Student: The target is an SCP2 sterol-binding domain-containing protein from Kitasatospora, possibly just one domain of it: MTASTSADVRGTTLIEETFAALVDDSELIATLKERQLSIRFVQRDPAAVVQLSADGVGYGDSGEAPTLRFELTADTLHQLLTGRLSLPRAAAARLLTVKGPVARLRQLADVLPKVGATYAEVATRRSA

The starting binder is a nanobody: EVQLVESGGGLVQAGGSLRLSCVASGITFDFYHMAWYRQPPGNERDWVATITNVRILYADSVKGRFTVSRDNAKNTLYLQMNSLEPEDTATYYCWDIPDEIWGQGTLVTVSS

Where do they meet?

Tutor: Mainly on the target's helices, around His78 and Thr82 and from Pro113 to Ser127, with Arg84 on a nearby loop. Numbering runs sequentially along each chain, not by an antibody scheme. Every complex here is a computed model, and every outcome a prediction rather than a measurement.

Student: The starting design is our baseline. Its His33 rests on target Thr82 and Ala120, Thr52 touches Ala117, Asn53 hydrogen-bonds to Pro113's backbone, and Arg55 forms a salt bridge with Glu121. Rate H33I/T52S/N53S/R55S: helps, hurts, or neutral?

Tutor: It is predicted to hurt badly. No reliable pose emerges, though losing the Arg55 charge pair is one plausible cause.

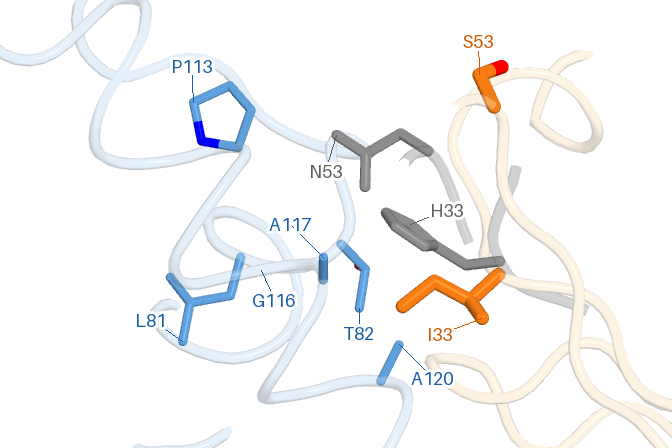
H33I and N53S overlaid on the baseline pose near target Thr82, Pro113 and Ala120, with old side chains gray, new ones orange and target residues blue. Here and below, any dashes link polar atoms that lie close in one sampled model; the text counts only contacts that most of the models share.

Student: In CDR3, the backbones of Ile97 and Pro98 hydrogen-bond to target His78, and Asp99 pairs with Arg84. Is binding enhanced by R55F/I97N/P98Q/D99E?

Tutor: No, predicted binding is greatly diminished. The placement is uncertain, but phenylalanine cannot pair with target Glu121, and Asn97 gives up a hydrophobic side chain.

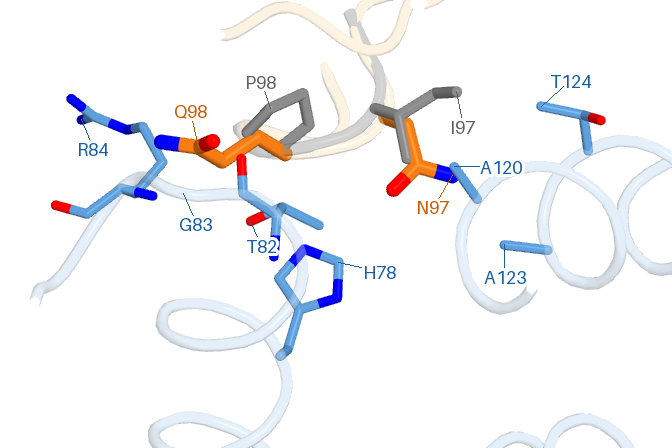
I97N and P98Q overlaid on the baseline pose near target His78, Thr82 and Arg84.

Student: Binder Asp30 has no steady contact, Leu57 lies against target Glu121, and Pro98 against Thr82 and Arg84. How does D30F/L57I/P98V stack up against the baseline?

Tutor: Behind it in the prediction. The mutated positions keep the same contacts, while binder Asn53 loses its bond to target Pro113. The contacts explain little beyond that.

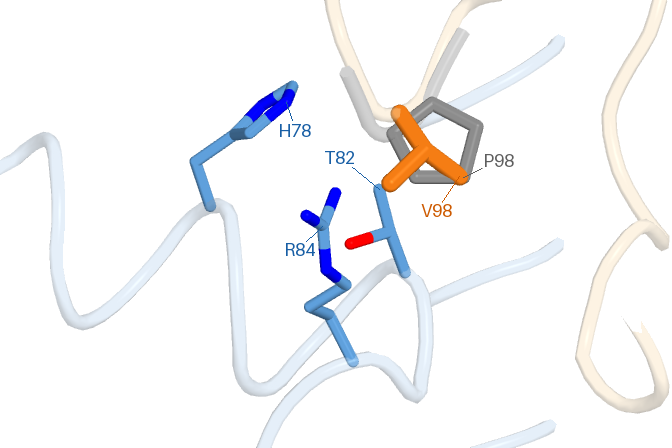
P98V beside target His78, Thr82 and Arg84.

Student: Binder Ala35 sits against target Thr124, with His33 and Thr52 along the same helix and Asp99 at Arg84. Quick check on H33Y/A35L/T52I/D99E: gain, loss, or wash?

Tutor: A large predicted loss, with no dependable pose. Larger side chains along that helix may crowd it.

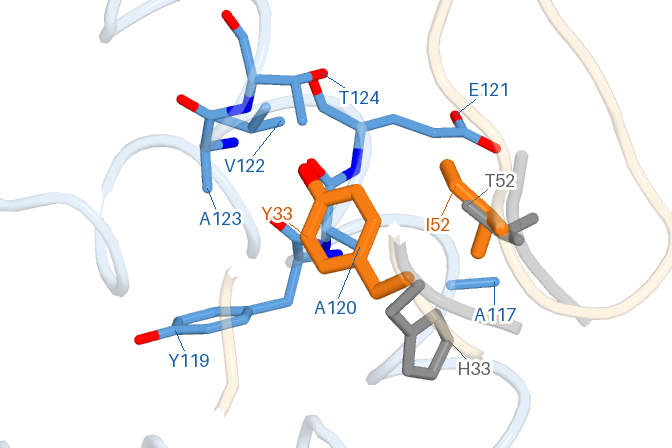
H33Y and T52I overlaid on the baseline pose near target Ala117, Ala120 and Thr124.

Student: A35Y/D99Y changes the alanine on target Thr124 and the aspartate paired with Arg84. Claim: it binds better than the baseline. Agree or disagree?

Tutor: Disagree; it is predicted to bind far worse, and the model cannot place it convincingly. Tyr35 may not fit, and Tyr99 has no charge to offer.

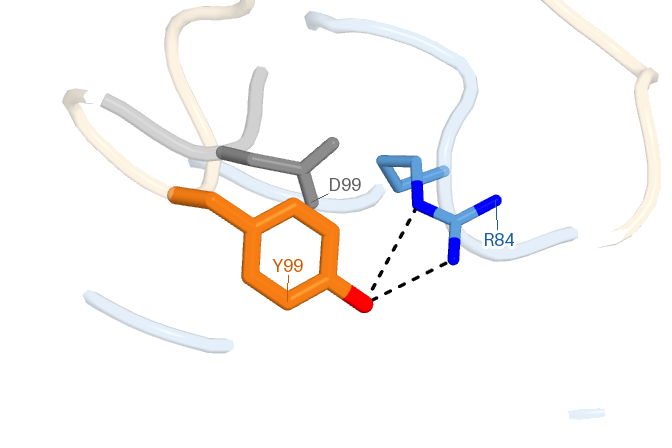
D99Y beside target Arg84.

Student: Binder Ala35 and Ile97 both touch target Thr124, and Leu57 touches Glu121. Does A35H/L57F/I97F strengthen or weaken the complex?

Tutor: It weakens the modelled complex greatly, leaving the pose unresolved. Rings at both 35 and 97 could compete for limited room.

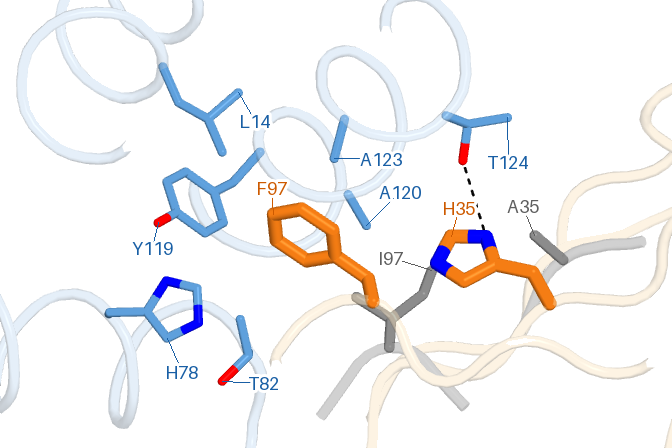
I97F and A35H near target His78, Ala120 and Thr124.

Student: H33I/A35T alters CDR1 where it meets target Thr82, Ala120 and Thr124. Does it help, hurt, or do neither?

Tutor: It hurts heavily in the prediction, again without a trustworthy pose. Both new side chains branch close to the backbone, which may be awkward against a helix.

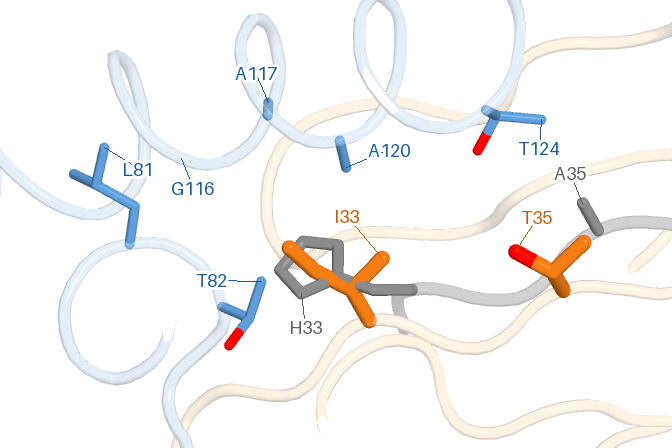
H33I and A35T near target Thr82, Ala120 and Thr124.

Student: Binder His33 and Pro98 share a contact with target Thr82. Does H33N/P98K enhance binding?

Tutor: No, it is predicted to diminish it. Asn33 gains a hydrogen bond to the Thr82 backbone, but Lys98 leaves target Arg84, perhaps through charge repulsion. Binder Asn53 and Glu100 also lose their contacts with Pro113 and His78.

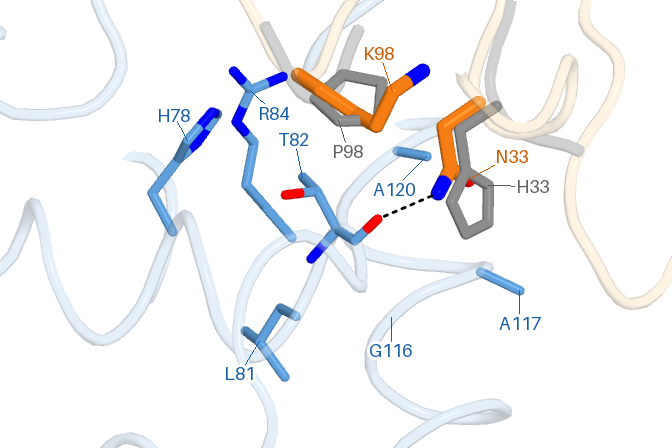
H33N and P98K near target His78, Thr82 and Arg84.

Student: Binder Thr50 hydrogen-bonds to target Thr124. Asp30 makes no steady contact, Leu57 touches Glu121, and Pro98 touches Thr82 and Arg84. Where does D30E/T50F/L57F/P98L stand against the baseline?

Tutor: Far behind by prediction, with no settled pose. Phe50 trades a bonding hydroxyl for bulk, which may contribute.

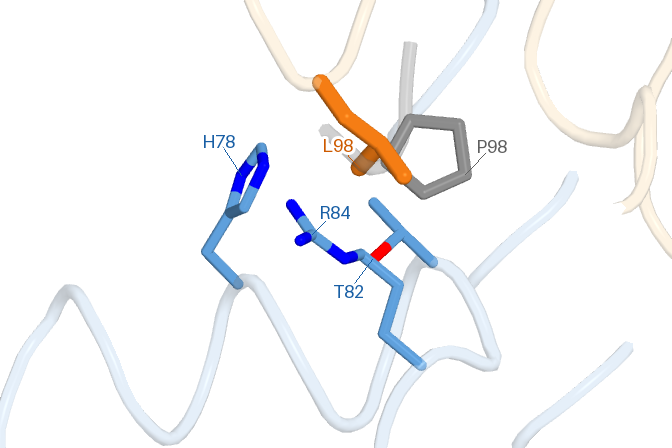
P98L beside target His78, Thr82 and Arg84.

Student: H33A/L57S/P98S replaces the histidine and proline on target Thr82 and the leucine on Glu121. Gain, loss, or wash?

Tutor: A large predicted gain, making this the new baseline. Ala33 forms a backbone-to-backbone hydrogen bond with target Thr82. Ser98 keeps the His78 bond and adds bonds to Gln79 and Thr82, while Ser57 only grazes Glu121. Binder Arg55 now also reaches Ala117 and bonds to Thr118, and Val54 shifts to Pro113 as Asn53 loses its bond there. Smaller side chains probably allow a closer approach, though no one mutation can take the credit.

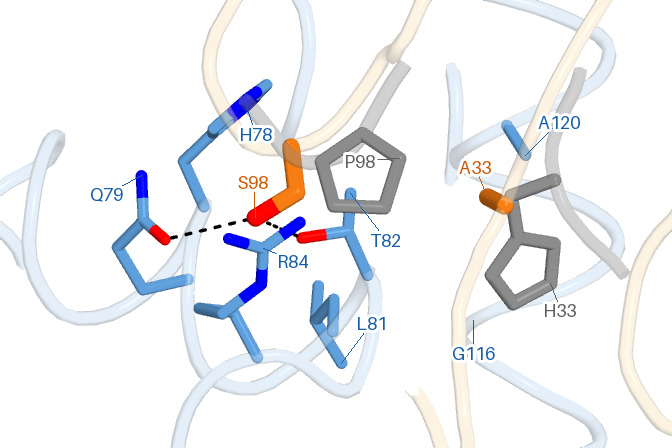
P98S and H33A near target His78, Gln79 and Thr82.

Student: Binder Tyr32 only brushes target Thr82, and the Ile97 side chain started out on Ala120 and Thr124. Would you agree that Y32L/I97V outbinds the baseline?

Tutor: Agreed, it is predicted to bind better, and both mutations carry forward. Leu32 settles against target Gly83 and Arg84, while Val97 touches Thr82 and keeps its backbone bond to His78. Binder Trp47 regains contact with Arg125, although Asp96 loses a salt bridge to Arg84. A snugger fit around the target's loop may outweigh that.

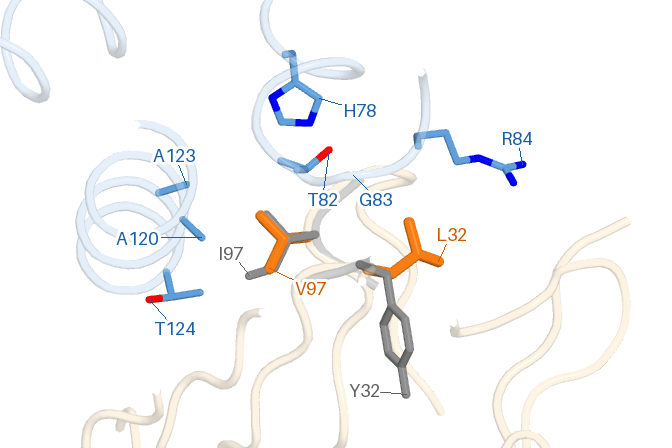
I97V and Y32L near target His78, Thr82, Gly83 and Arg84.

Student: Binder Thr28 and Phe29 have no steady contacts, Phe31 skims target Thr82 and Gly83, and Asn53 skims Pro113. Does T28D/F29I/F31G/N53A strengthen or weaken the complex?

Tutor: It strengthens it in the prediction and becomes the baseline. Binder Ser98 gains packing against target Thr82, but none of the new residues makes a firm contact. The effect may be indirect, perhaps through CDR1's shape.

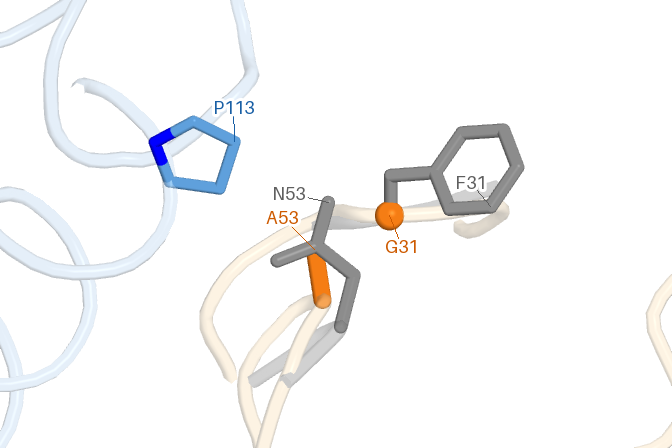
F31G and N53A, with target Pro113.

Student: Binder Thr52 lies on target Ala117, and Asp99 pairs with Arg84. How do you rate T52L/D99Q?

Tutor: It is predicted to hurt a great deal. Leu52 adds contact with target Gly116, but Gln99 touches Arg84 without a salt bridge, and binder Ser98 loses its bond to Thr82. The missing charge may matter, or leucine may nudge the binder out of position.

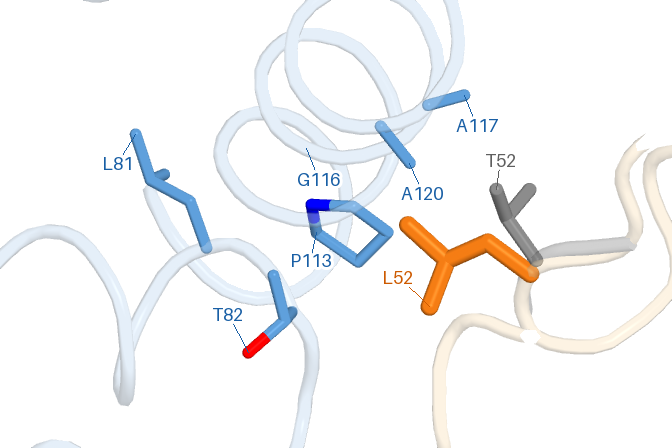
T52L near target Pro113, Gly116 and Ala117.

Student: Binder Gly31 grazes target Thr82 and Gly83, Leu32 rests on Arg84, and Thr50 touches Ala120 and bonds to Thr124. Is binding enhanced by G31L/L32P/T50K?

Tutor: No, it falls sharply in the prediction, and no credible pose remains. Lysine may be too long for position 50, and proline could distort CDR1.

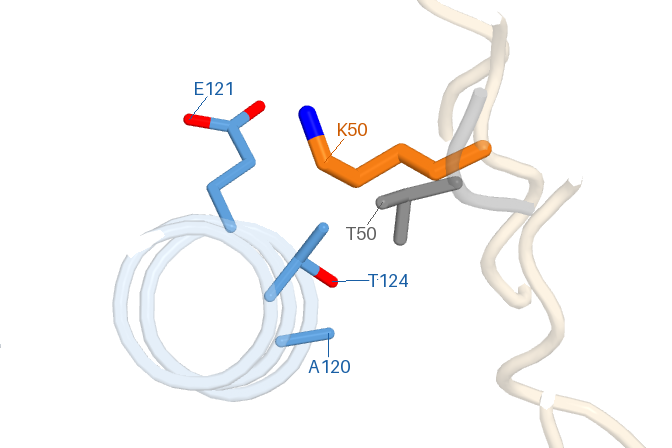
T50K near target Ala120, Glu121 and Thr124.

Student: L32P/R55H changes the leucine on target Arg84 and the arginine spanning Ala117, Thr118 and Glu121. How does it compare with the baseline?

Tutor: It is predicted to trail it. Pro32 touches target Gly83 instead, and His55 keeps only a hydrogen bond to Glu121. Histidine is shorter and mostly uncharged, so it is probably a poor substitute. Binder Asp96 regains its Arg84 salt bridge, apparently without making up the difference.

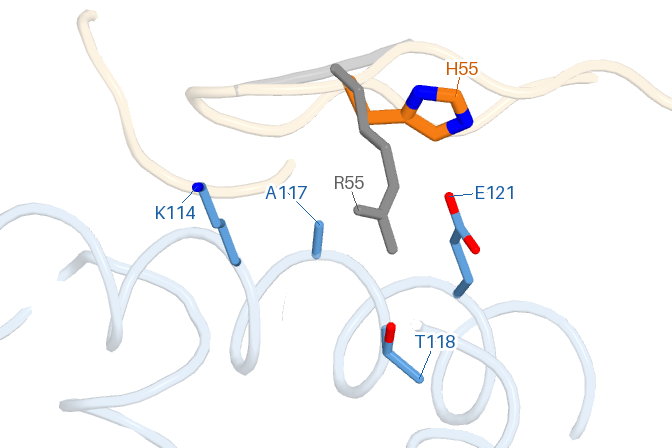
R55H near target Ala117, Thr118 and Glu121.

Student: Binder Ala33 bonds to target Thr82, Arg55 pairs with Glu121, and Glu100 just reaches Arg10 and His78. Is A33I/R55E/E100I a gain, a loss, or a wash?

Tutor: A large predicted loss, with no reliable placement. Glu55 would face a like charge, and Ile33 may obstruct the close backbone approach.

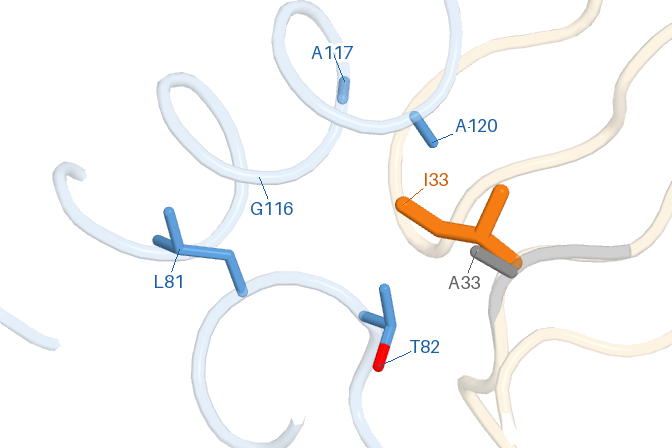
A33I overlaid on the baseline pose near target Leu81, Thr82 and Ala120.

Student: Binder Thr50 bonds to target Thr124, Arg55 to Thr118 and Glu121, and Asp99 to Arg84. Claim: T50S/R55K/D99F binds better than the baseline. Do you agree?

Tutor: No, it is predicted to bind far worse. Ser50 hardly reaches target Thr124, Lys55 keeps the Glu121 salt bridge but loses Thr118, and Phe99 lies on Arg84 without a charge pair. These losses probably add up.

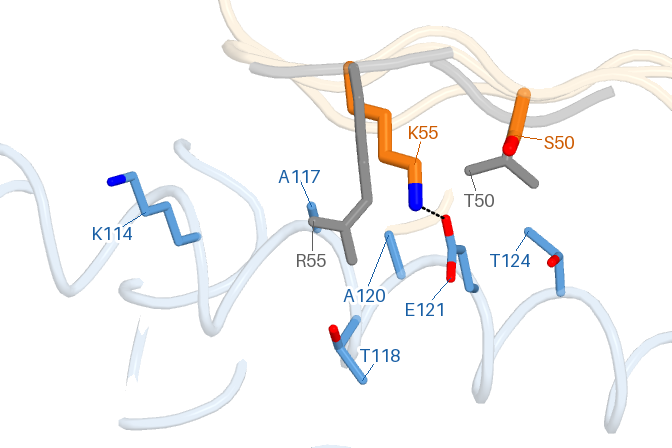
R55K and T50S near target Thr118, Glu121 and Thr124.

Student: Which design comes out best overall?

Tutor: The one carrying H33A/L57S/P98S, Y32L/I97V and T28D/F29I/F31G/N53A. It is predicted to bind far better than the start, with a confidently modelled interface.

Its sequence is: EVQLVESGGGLVQAGGSLRLSCVASGIDIDGLAMAWYRQPPGNERDWVATITAVRISYADSVKGRFTVSRDNAKNTLYLQMNSLEPEDTATYYCWDVSDEIWGQGTLVTVSS

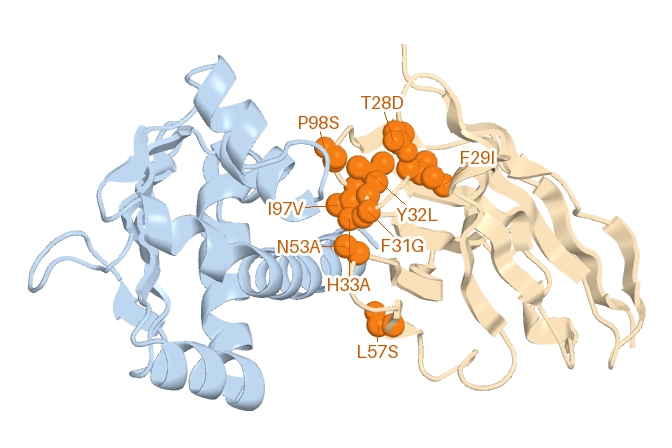
The whole final complex, with the target pale blue, the binder pale orange and side chains that differ from the start as orange spheres.

Student: So what does this target want from a binder?

Tutor: The predictions favor a close fit of small side chains, flanked by charge pairs. Around target His78 and Thr82, that means binder Ala33, Val97 and Ser98, with backbone hydrogen bonds and serine's hydroxyl. Target Arg84 suits Asp99, with Ile27 and Leu32 packed alongside, while target Glu121 suits Arg55, which also bonds to Thr118.

Along the helix from target Pro113 to Thr124, they favor keeping the binder's compact Ala35, Thr50, Thr52 and Val54, with framework Tyr37 and Trp47 covering the far end.

They argue against bulk at binder positions 33, 35, 50 and 52, proline at 32, and replacing Arg55 or Asp99, even with the same charge. Every mutant combines several mutations, so these preferences are inferred from patterns rather than established for any single position.